Researcher: The target is a putative nucleic acid-binding protein from Opitutaceae bacterium TAV1.

Target sequence: MSKRKSPPPTESGGCWLAGITLGEIRRGIELHRLKDPVAAGSLDRWLSGLETHYAERILPVTAAIADRWGHLSPHQPRPVSDGLIAATAIEHRLSVVTRNVDDFRRSGVNTLNPFL

Starting minibinder: MKKEVLLEAKDLLEEIEKADDEIKKVLKDEEEELEKRIKDSSEEQKEILKPIIEEMKEFSNDGFSSIAVLVPDPDEDDEPVEVPKNSNPKQ

Computed backbone of the complex, before any changes:
């Protein structure tokens, strides 16, 4: 019975994914499959690895998130997928990490560009 | 905010961007090939190929429409500063 340490690292942090992001990735893979099904198969395995690794840290678009997206009008990020990412982040008290912080800035969501 | 979380976020963004770039490159090549074929295609074949070309053009220009990951908000630290450096390139 171990009681020496153990701050739970998953509780303190880690990255989360909006579920809509997985949909955008799948859309790209399916277009790729029209040209190169073998390479698309490699991307299938990569996406499956993301889904397994992040598991419960993939956040679905819920009715509450969809409602929050509507409440962002007219300041919502565009396209709709960006707006849903912002709404997801706000609902869960998360920051959006992206190269394109300007796409999200007007919604009031916290943003961060880790490449600067 | 925690440095290891930011490093994980950066790495994950780079993975997603790599996939996006790979797909864009392949679709750009195929888009160009299909545009050559459509010039000599029958009107029936043009009707089939045009929406495929249009979709491939859209993706090769825009990629995934949202490349973003999410991390916990900082609690009391409302820092306007840049993120920590991701490496030590001057070495």
């Amino acid at each position: 019975m171990s009681k020496r340490k153990s701050p739970p690292p998953t509780e303190s942090g880690g990255c989360w994914l909006a579920g809509i992001t997985l949909g955008e990735i799948r859309r790209g893979i399916e277009l790729h499959r029209l040209k190169d099904p073998v390479a698309a198969g490699s991307l299938d395995r990569w996406l499956s690895g993301l889904e397994t690794h992040y598991a419960e840290r993939i956040l679905p678009v819920t009715a509450a998130i969809a409602d929050r997206w509507g409440h962002l009008s007219p300041h919502q990020p565009r396209p709709v997928s960006d707006g849903l990412i912002a709404a997801t982040a706000i609902e869960h008290r998360l920051s959006v990490v992206t190269r394109n912080v300007d796409d999200f800035r007007r919604s009031g969501v916290n943003t961060l560009n880790p490449f600067l | 905010m925690k440095k290891e979380v930011l490093l994980e976020a950066k790495d994950l963004l780079e993975e997603i961007e790599k996939a996006d770039d790979e797909i864009k490159k392949v679709l750009k090549d195929e888009e160009e090939e299909l545009e050559k074929r459509i010039k000599d295609s029958s009107e029936e074949q043009k009707e089939i190929l045009k929406p495929i070309i249009e979709e491939m053009k859209e993706f090769s220009n825009d990629g995934f429409s949202s490349i973003a990951v999410l991390v916990p908000d900082p609690d009391e630290d409302d820092e306007p500063v840049e993120v920590p450096k991701n490496s030590n390139p001057k070495q």

Modeller: Every structure and binding outcome here is predicted, and none is measured.

Researcher: What does K2L/I67Q do to the binder?

Modeller: Predicted affinity is about the same, so the starting design remains the incumbent. Binder position 2 has no steady target contact either way. Position 67 hydrogen-bonds to target T98 through its backbone, which may explain why the side chain can change.

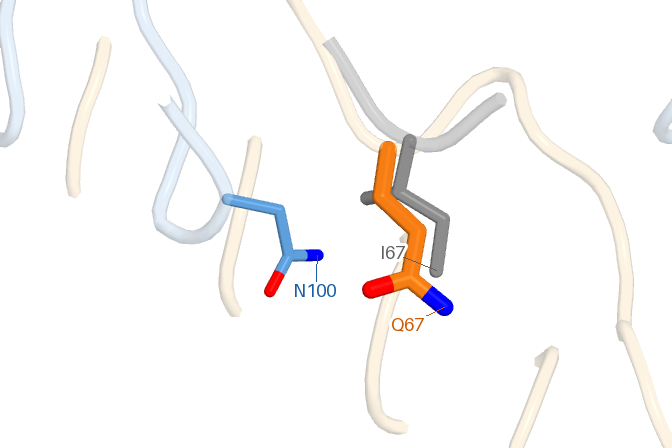
I67Q near target N100, with the old side chain gray, the new one orange and target residues blue. Throughout, dashed lines are the polar contacts of just the one model drawn; the text goes by what most predictions agree on, which may be fewer bonds.

Researcher: And L12F/A19G/V83M?

Modeller: Predicted affinity decreases. Binder F12 keeps leucine's contacts with target L17, L50 and Y54, and position 83 stays unengaged, but G19 loses target W46. Glycine may also loosen the first helix, though its effect isn't isolated.

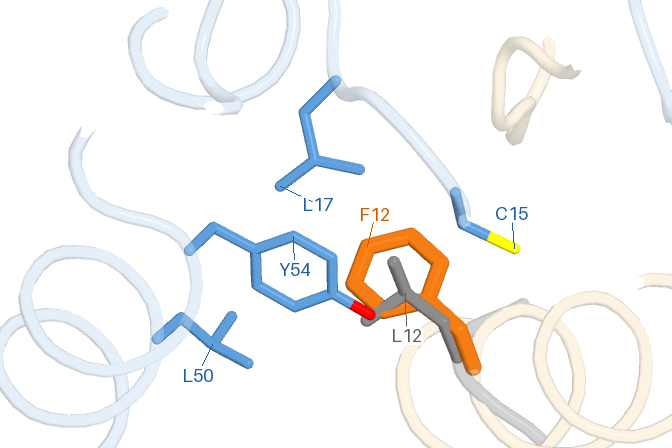
L12F beside target C15, L17, L50 and Y54.

Researcher: How does S65Q/V83G fare?

Modeller: It comes out ahead in the prediction and becomes the incumbent. In the binder's loop, Q65 trades serine's side-chain hydrogen bonds to target E24 and S81 for packing against E24, keeping its backbone bond there and its contact with P79. Binder G83 only grazes target H92. Either edit could be responsible.

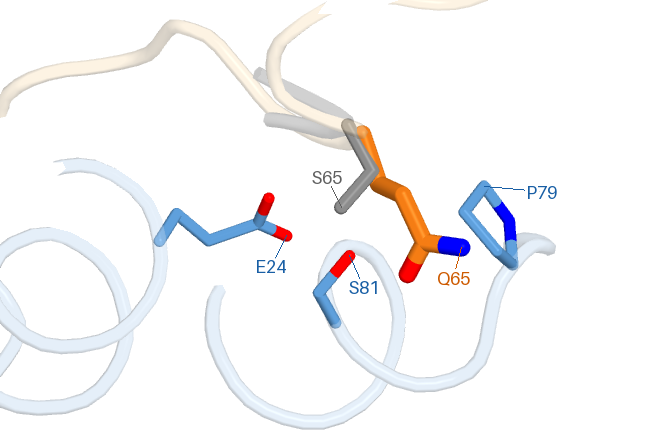
S65Q beside target E24, P79 and S81.

Researcher: What about E8N/D73E/E82L on that background?

Modeller: The prediction is level, so the incumbent stays. Binder N8 gives up target C15, Y54 and a salt bridge to R57 for a bond to G13's backbone. Binder E73 loses its bonds to target S95, and L82 loses a faint touch on R93. Those polar contacts seem replaceable.

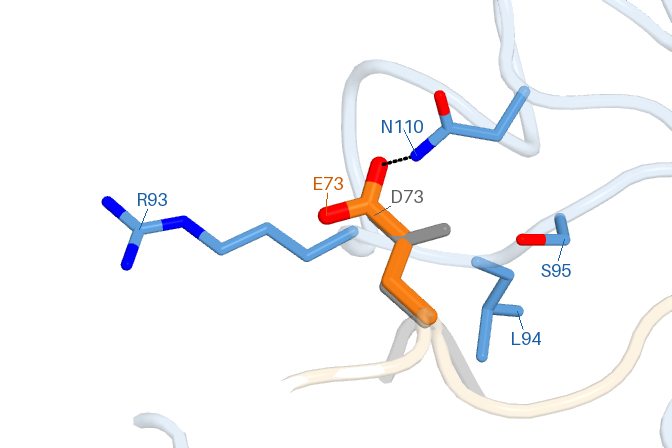
D73E with target R93, L94, S95 and N110.

Researcher: The next step is I23T/M56Y/S66R.

Modeller: That brings a large predicted loss. Binder R66 forms salt bridges with target D82 and D103, but its neighbours F64 and Q65 lose contacts with target E24, suggesting that arginine displaces the loop. Binder T23 loses target L43 while bonding to H32, and Y56 adds target L31, so the cause may be shared.

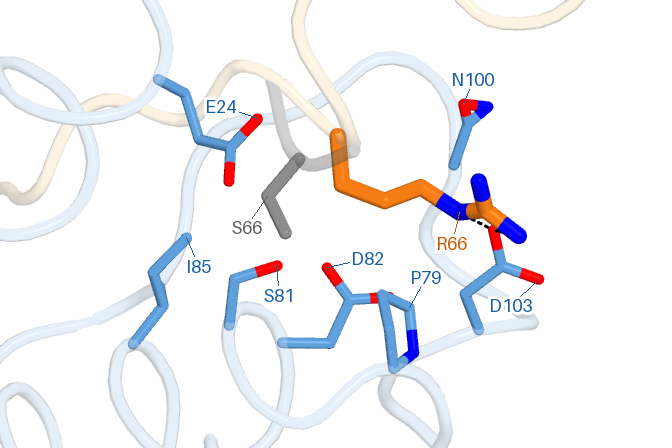
S66R among target E24, S81, D82 and D103.

Researcher: What happens with F59Y/F64L/P84L?

Modeller: The modelled interaction gets weaker. Binder Y59 and L64 keep the same partners on the target helix, while L84 moves from target W16 and H92 to L112. The binder's loop also loses hydrogen bonds to target E24 and S81. No single edit stands out as the cause.

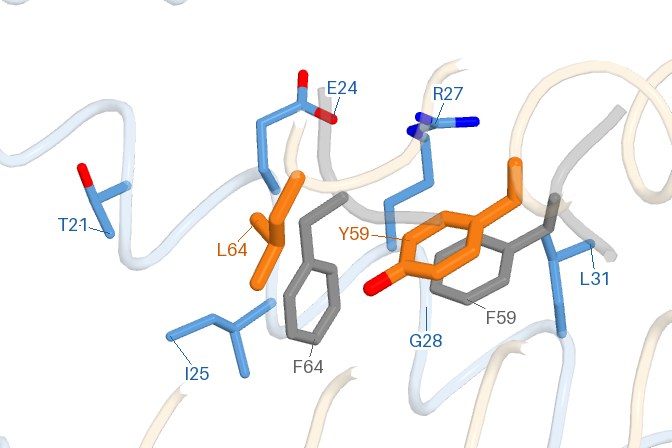
F59Y/F64L against target E24, I25, R27, G28 and L31.

Researcher: And Q65F/S66Q/L70A?

Modeller: It is predicted to bind more weakly, and the pose shifts. Binder F65 leaves target E24 and P79, while Q66 swaps target S81 and D82 for T98 and F104. Binder A70 loses leucine's backbone bond to target W16 and its packing against W16, L94 and V96. Both loop and strand appear less well anchored.

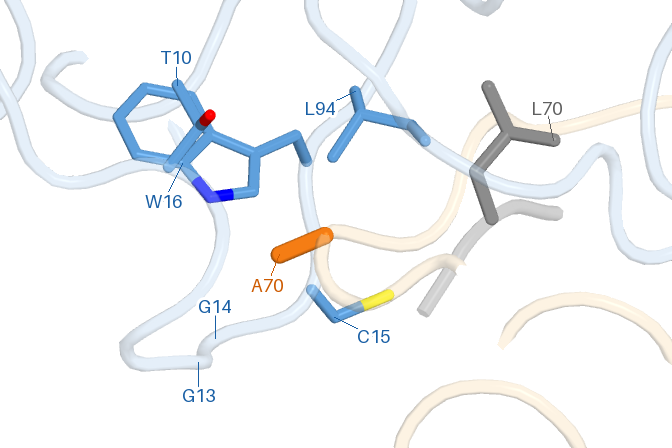
L70A near target C15, W16 and L94, with the old binder laid onto the new pose.

Researcher: What does K10R/A19V/E55R give?

Modeller: A predicted gain, making this the incumbent. Binder V19 reaches target L43 as well as W46, plausibly filling that hydrophobic patch better than alanine. Binder R10 still rests on target P114 and F115, and R55 keeps target L31 but loses the salt bridge to R27. Valine is a tempting explanation, but the edits aren't separated.

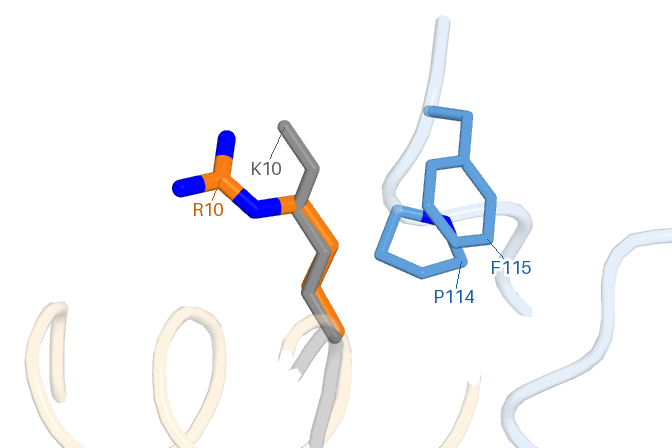
K10R beside target P114 and F115.

Researcher: From there, E22L/A68L/V71I?

Modeller: Predicted affinity hardly moves, and the edits are dropped. Binder L68 extends beyond target I85 to V96, T98 and F104, I71 preserves the strand pairing with target S95, and L22 only brushes target H32. Losses elsewhere, including binder I67's bond to target T98, may offset the added packing.

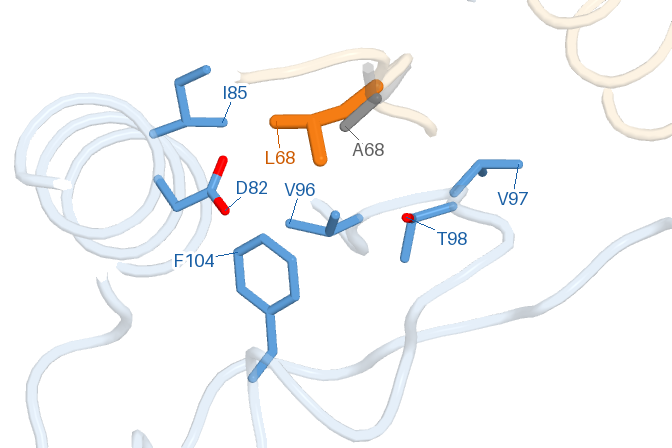
A68L among target I85, V96, T98 and F104.

Researcher: How about E30Q/L70V/D73R?

Modeller: This step falls behind in the prediction. Binder Q30 replaces a salt bridge to target K35 with a hydrogen bond. The shorter V70 no longer reaches target A18 or A89, and R73 loses the hydrogen bonds to target R93, S95 and N110. Any of these could contribute.

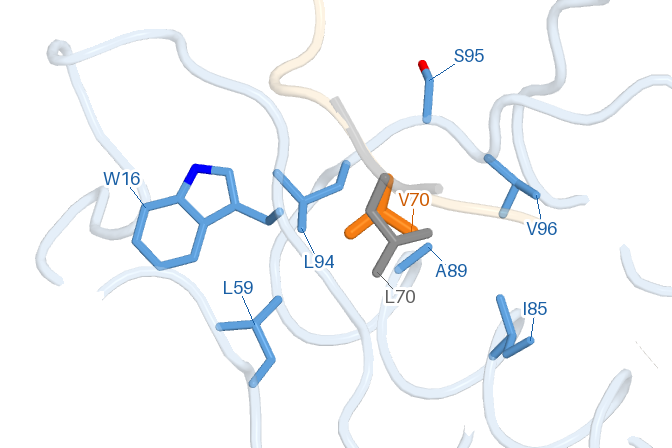
L70V with target W16, A89, L94, S95 and V96.

Researcher: And I16M/F64N?

Modeller: The modelled interaction is about as strong, leaving the incumbent in place. Binder M16 spreads from target W46 to L17, T21, I25 and L50, while N64 abandons phenylalanine's contacts with target E24 and I25. The effects may cancel, or both may be small.

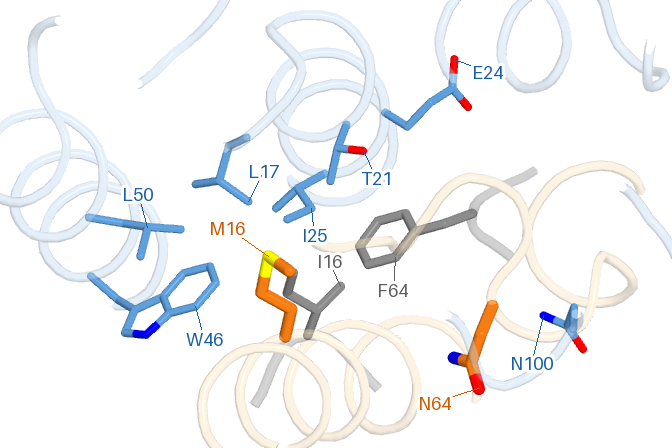
I16M/F64N among target L17, T21, E24, I25, W46 and L50.

Researcher: What comes of R10F/S66N?

Modeller: Predicted affinity decreases. Binder F10 retains target P114 but loses F115. Binder N66 keeps a bond to target D82 and gains N100, D103 and F104 while losing S81, and nearby A68 slips off target I85. The larger side chain may unsettle the loop.

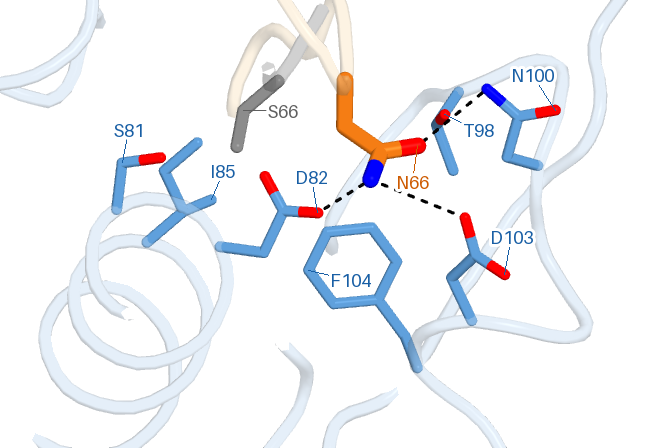
S66N near target S81, D82, N100, D103 and F104.

Researcher: What about E17A/S66A/D75E?

Modeller: It ties in the prediction and isn't kept. Binder A17 loses the salt bridge to target R99, and position 75 remains unengaged. Binder A66 lies against target S81 and I85, bonding through its backbone to T21 and D82. Small size may matter more here than serine's hydroxyl.

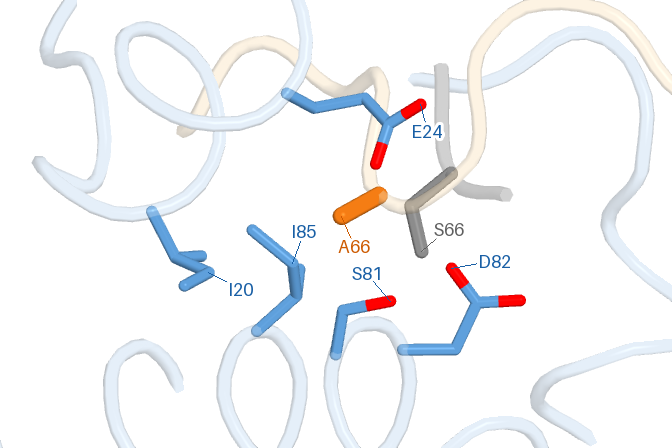
S66A beside target S81, D82 and I85.

Researcher: How does I52F/L70I/D78E compare?

Modeller: It is a predicted loss. Binder F52 settles against target L34, and position 78 makes no steady contact. Binder I70 gains target L59, I85 and T88 but loses V96, while P72 and D73 let go of target L94 and R93, respectively. Branching next to the backbone may disturb the strand's fit.

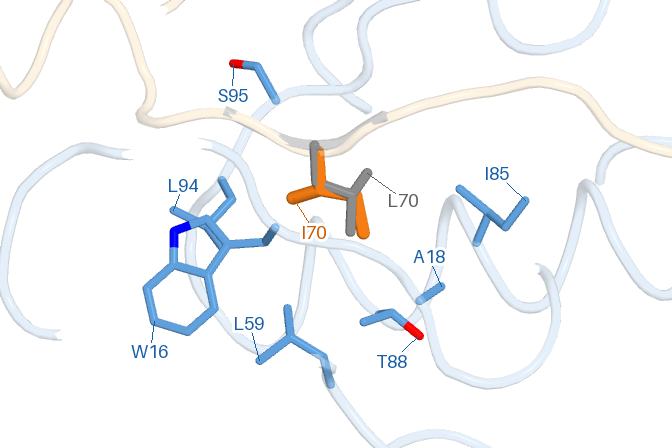
L70I among target W16, A18, L59, I85, T88 and L94.

Researcher: And M56L/F59L/L70Y?

Modeller: It is predicted to bind far more weakly. Binder Y70 adds target L17, L59, I85 and T88, with a hydrogen bond to I85's backbone, yet its bulk may strain the pocket. Meanwhile, binder L56 loses target L34, and binder L59 loses target R27 and G28, so the second helix could equally be responsible.

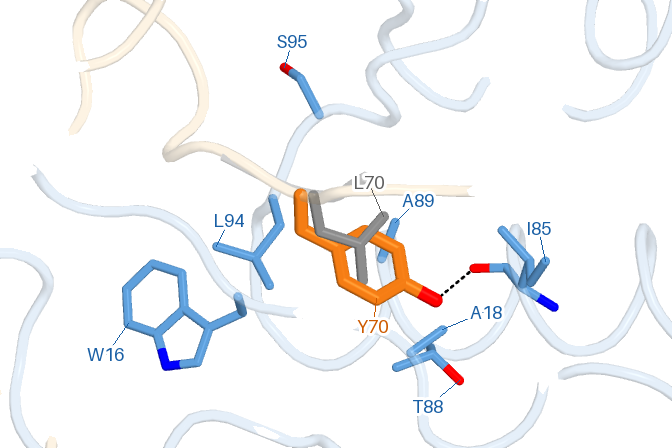
L70Y among target W16, A18, I85, T88 and A89.

Researcher: What does E15L/M56E/L70A do?

Modeller: The modelled interaction weakens. Binder A70 keeps its backbone bond to target W16, but its packing shrinks to L94, probably leaving the pocket underfilled. Binder L15 also loses the hydrogen bond to target W46, and E56 exchanges contact with target L34 for a salt bridge to K35.

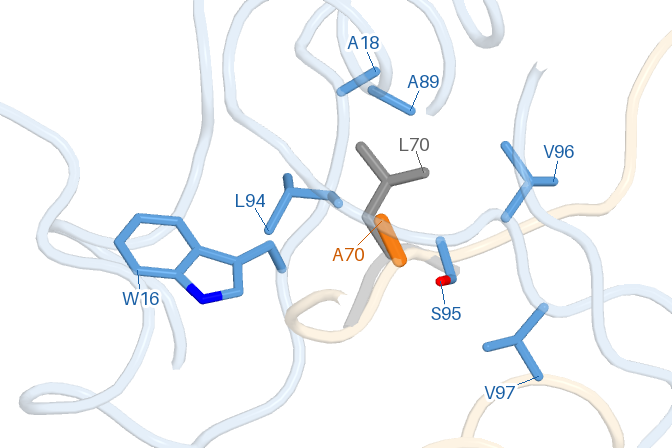
L70A with target W16, A18, A89, L94 and V96.

Researcher: And D73R/K85R?

Modeller: Predicted affinity is essentially unchanged, and the incumbent stands. Binder R73 lies against target R93, L94 and N110 without aspartate's hydrogen bonds, and position 85 has no steady partner. This suggests that the earlier loss with E30Q/L70V/D73R owes more to E30Q or L70V.

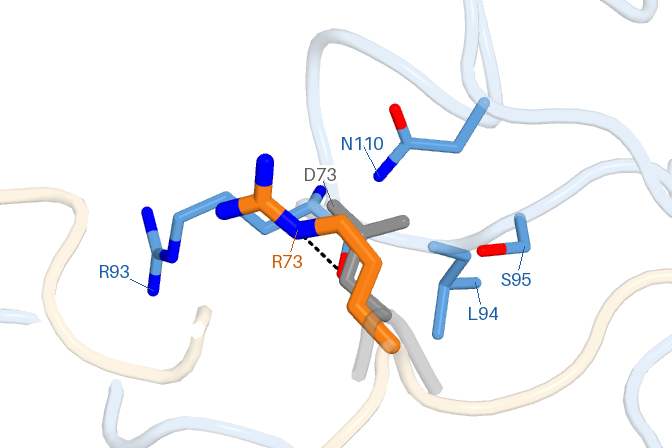
D73R beside target R93, L94, S95 and N110.

Researcher: Which design is best overall?

Modeller: The one carrying S65Q/V83G and K10R/A19V/E55R, which is predicted to bind more tightly than the start, with a confidently modelled interface.

Its sequence: MKKEVLLEARDLLEEIEKVDDEIKKVLKDEEEELEKRIKDSSEEQKEILKPIIERMKEFSNDGFQSIAVLVPDPDEDDEPVEGPKNSNPKQ

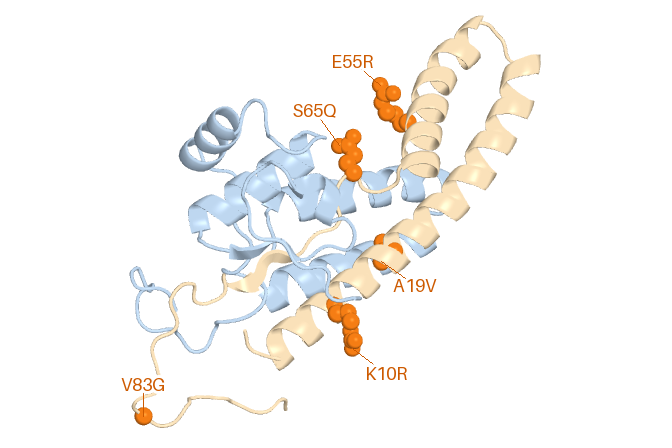
The final complex, with the target pale blue, the binder pale orange and side chains that differ from the start as orange spheres.

Researcher: What does this target want from a binder?

Modeller: The predictions favor hydrophobic helix faces alongside a strand whose backbone, at binder positions 69 to 71, pairs with target V97, W16 and S95. Leucine appears to suit position 70, in the pocket lined by target W16, A18, A89, L94 and V96. Every step with alanine, valine, isoleucine or tyrosine there falls behind, though always with other edits.

On the binder's helices, they favor nonpolar L12, L13, I16 and I23, valine at 19 against target L43 and W46, and M56 and F59 along the target helix from R27 to L34. In the binder's loop, they favor glutamine at 65 and a small serine or alanine at 66. Larger residues at 66 and glycine at 19 look best avoided, while the side-chain bonds at 8, 17 and 73 seem dispensable. Extra contacts alone don't ensure a predicted gain, especially when neighbouring residues lose theirs.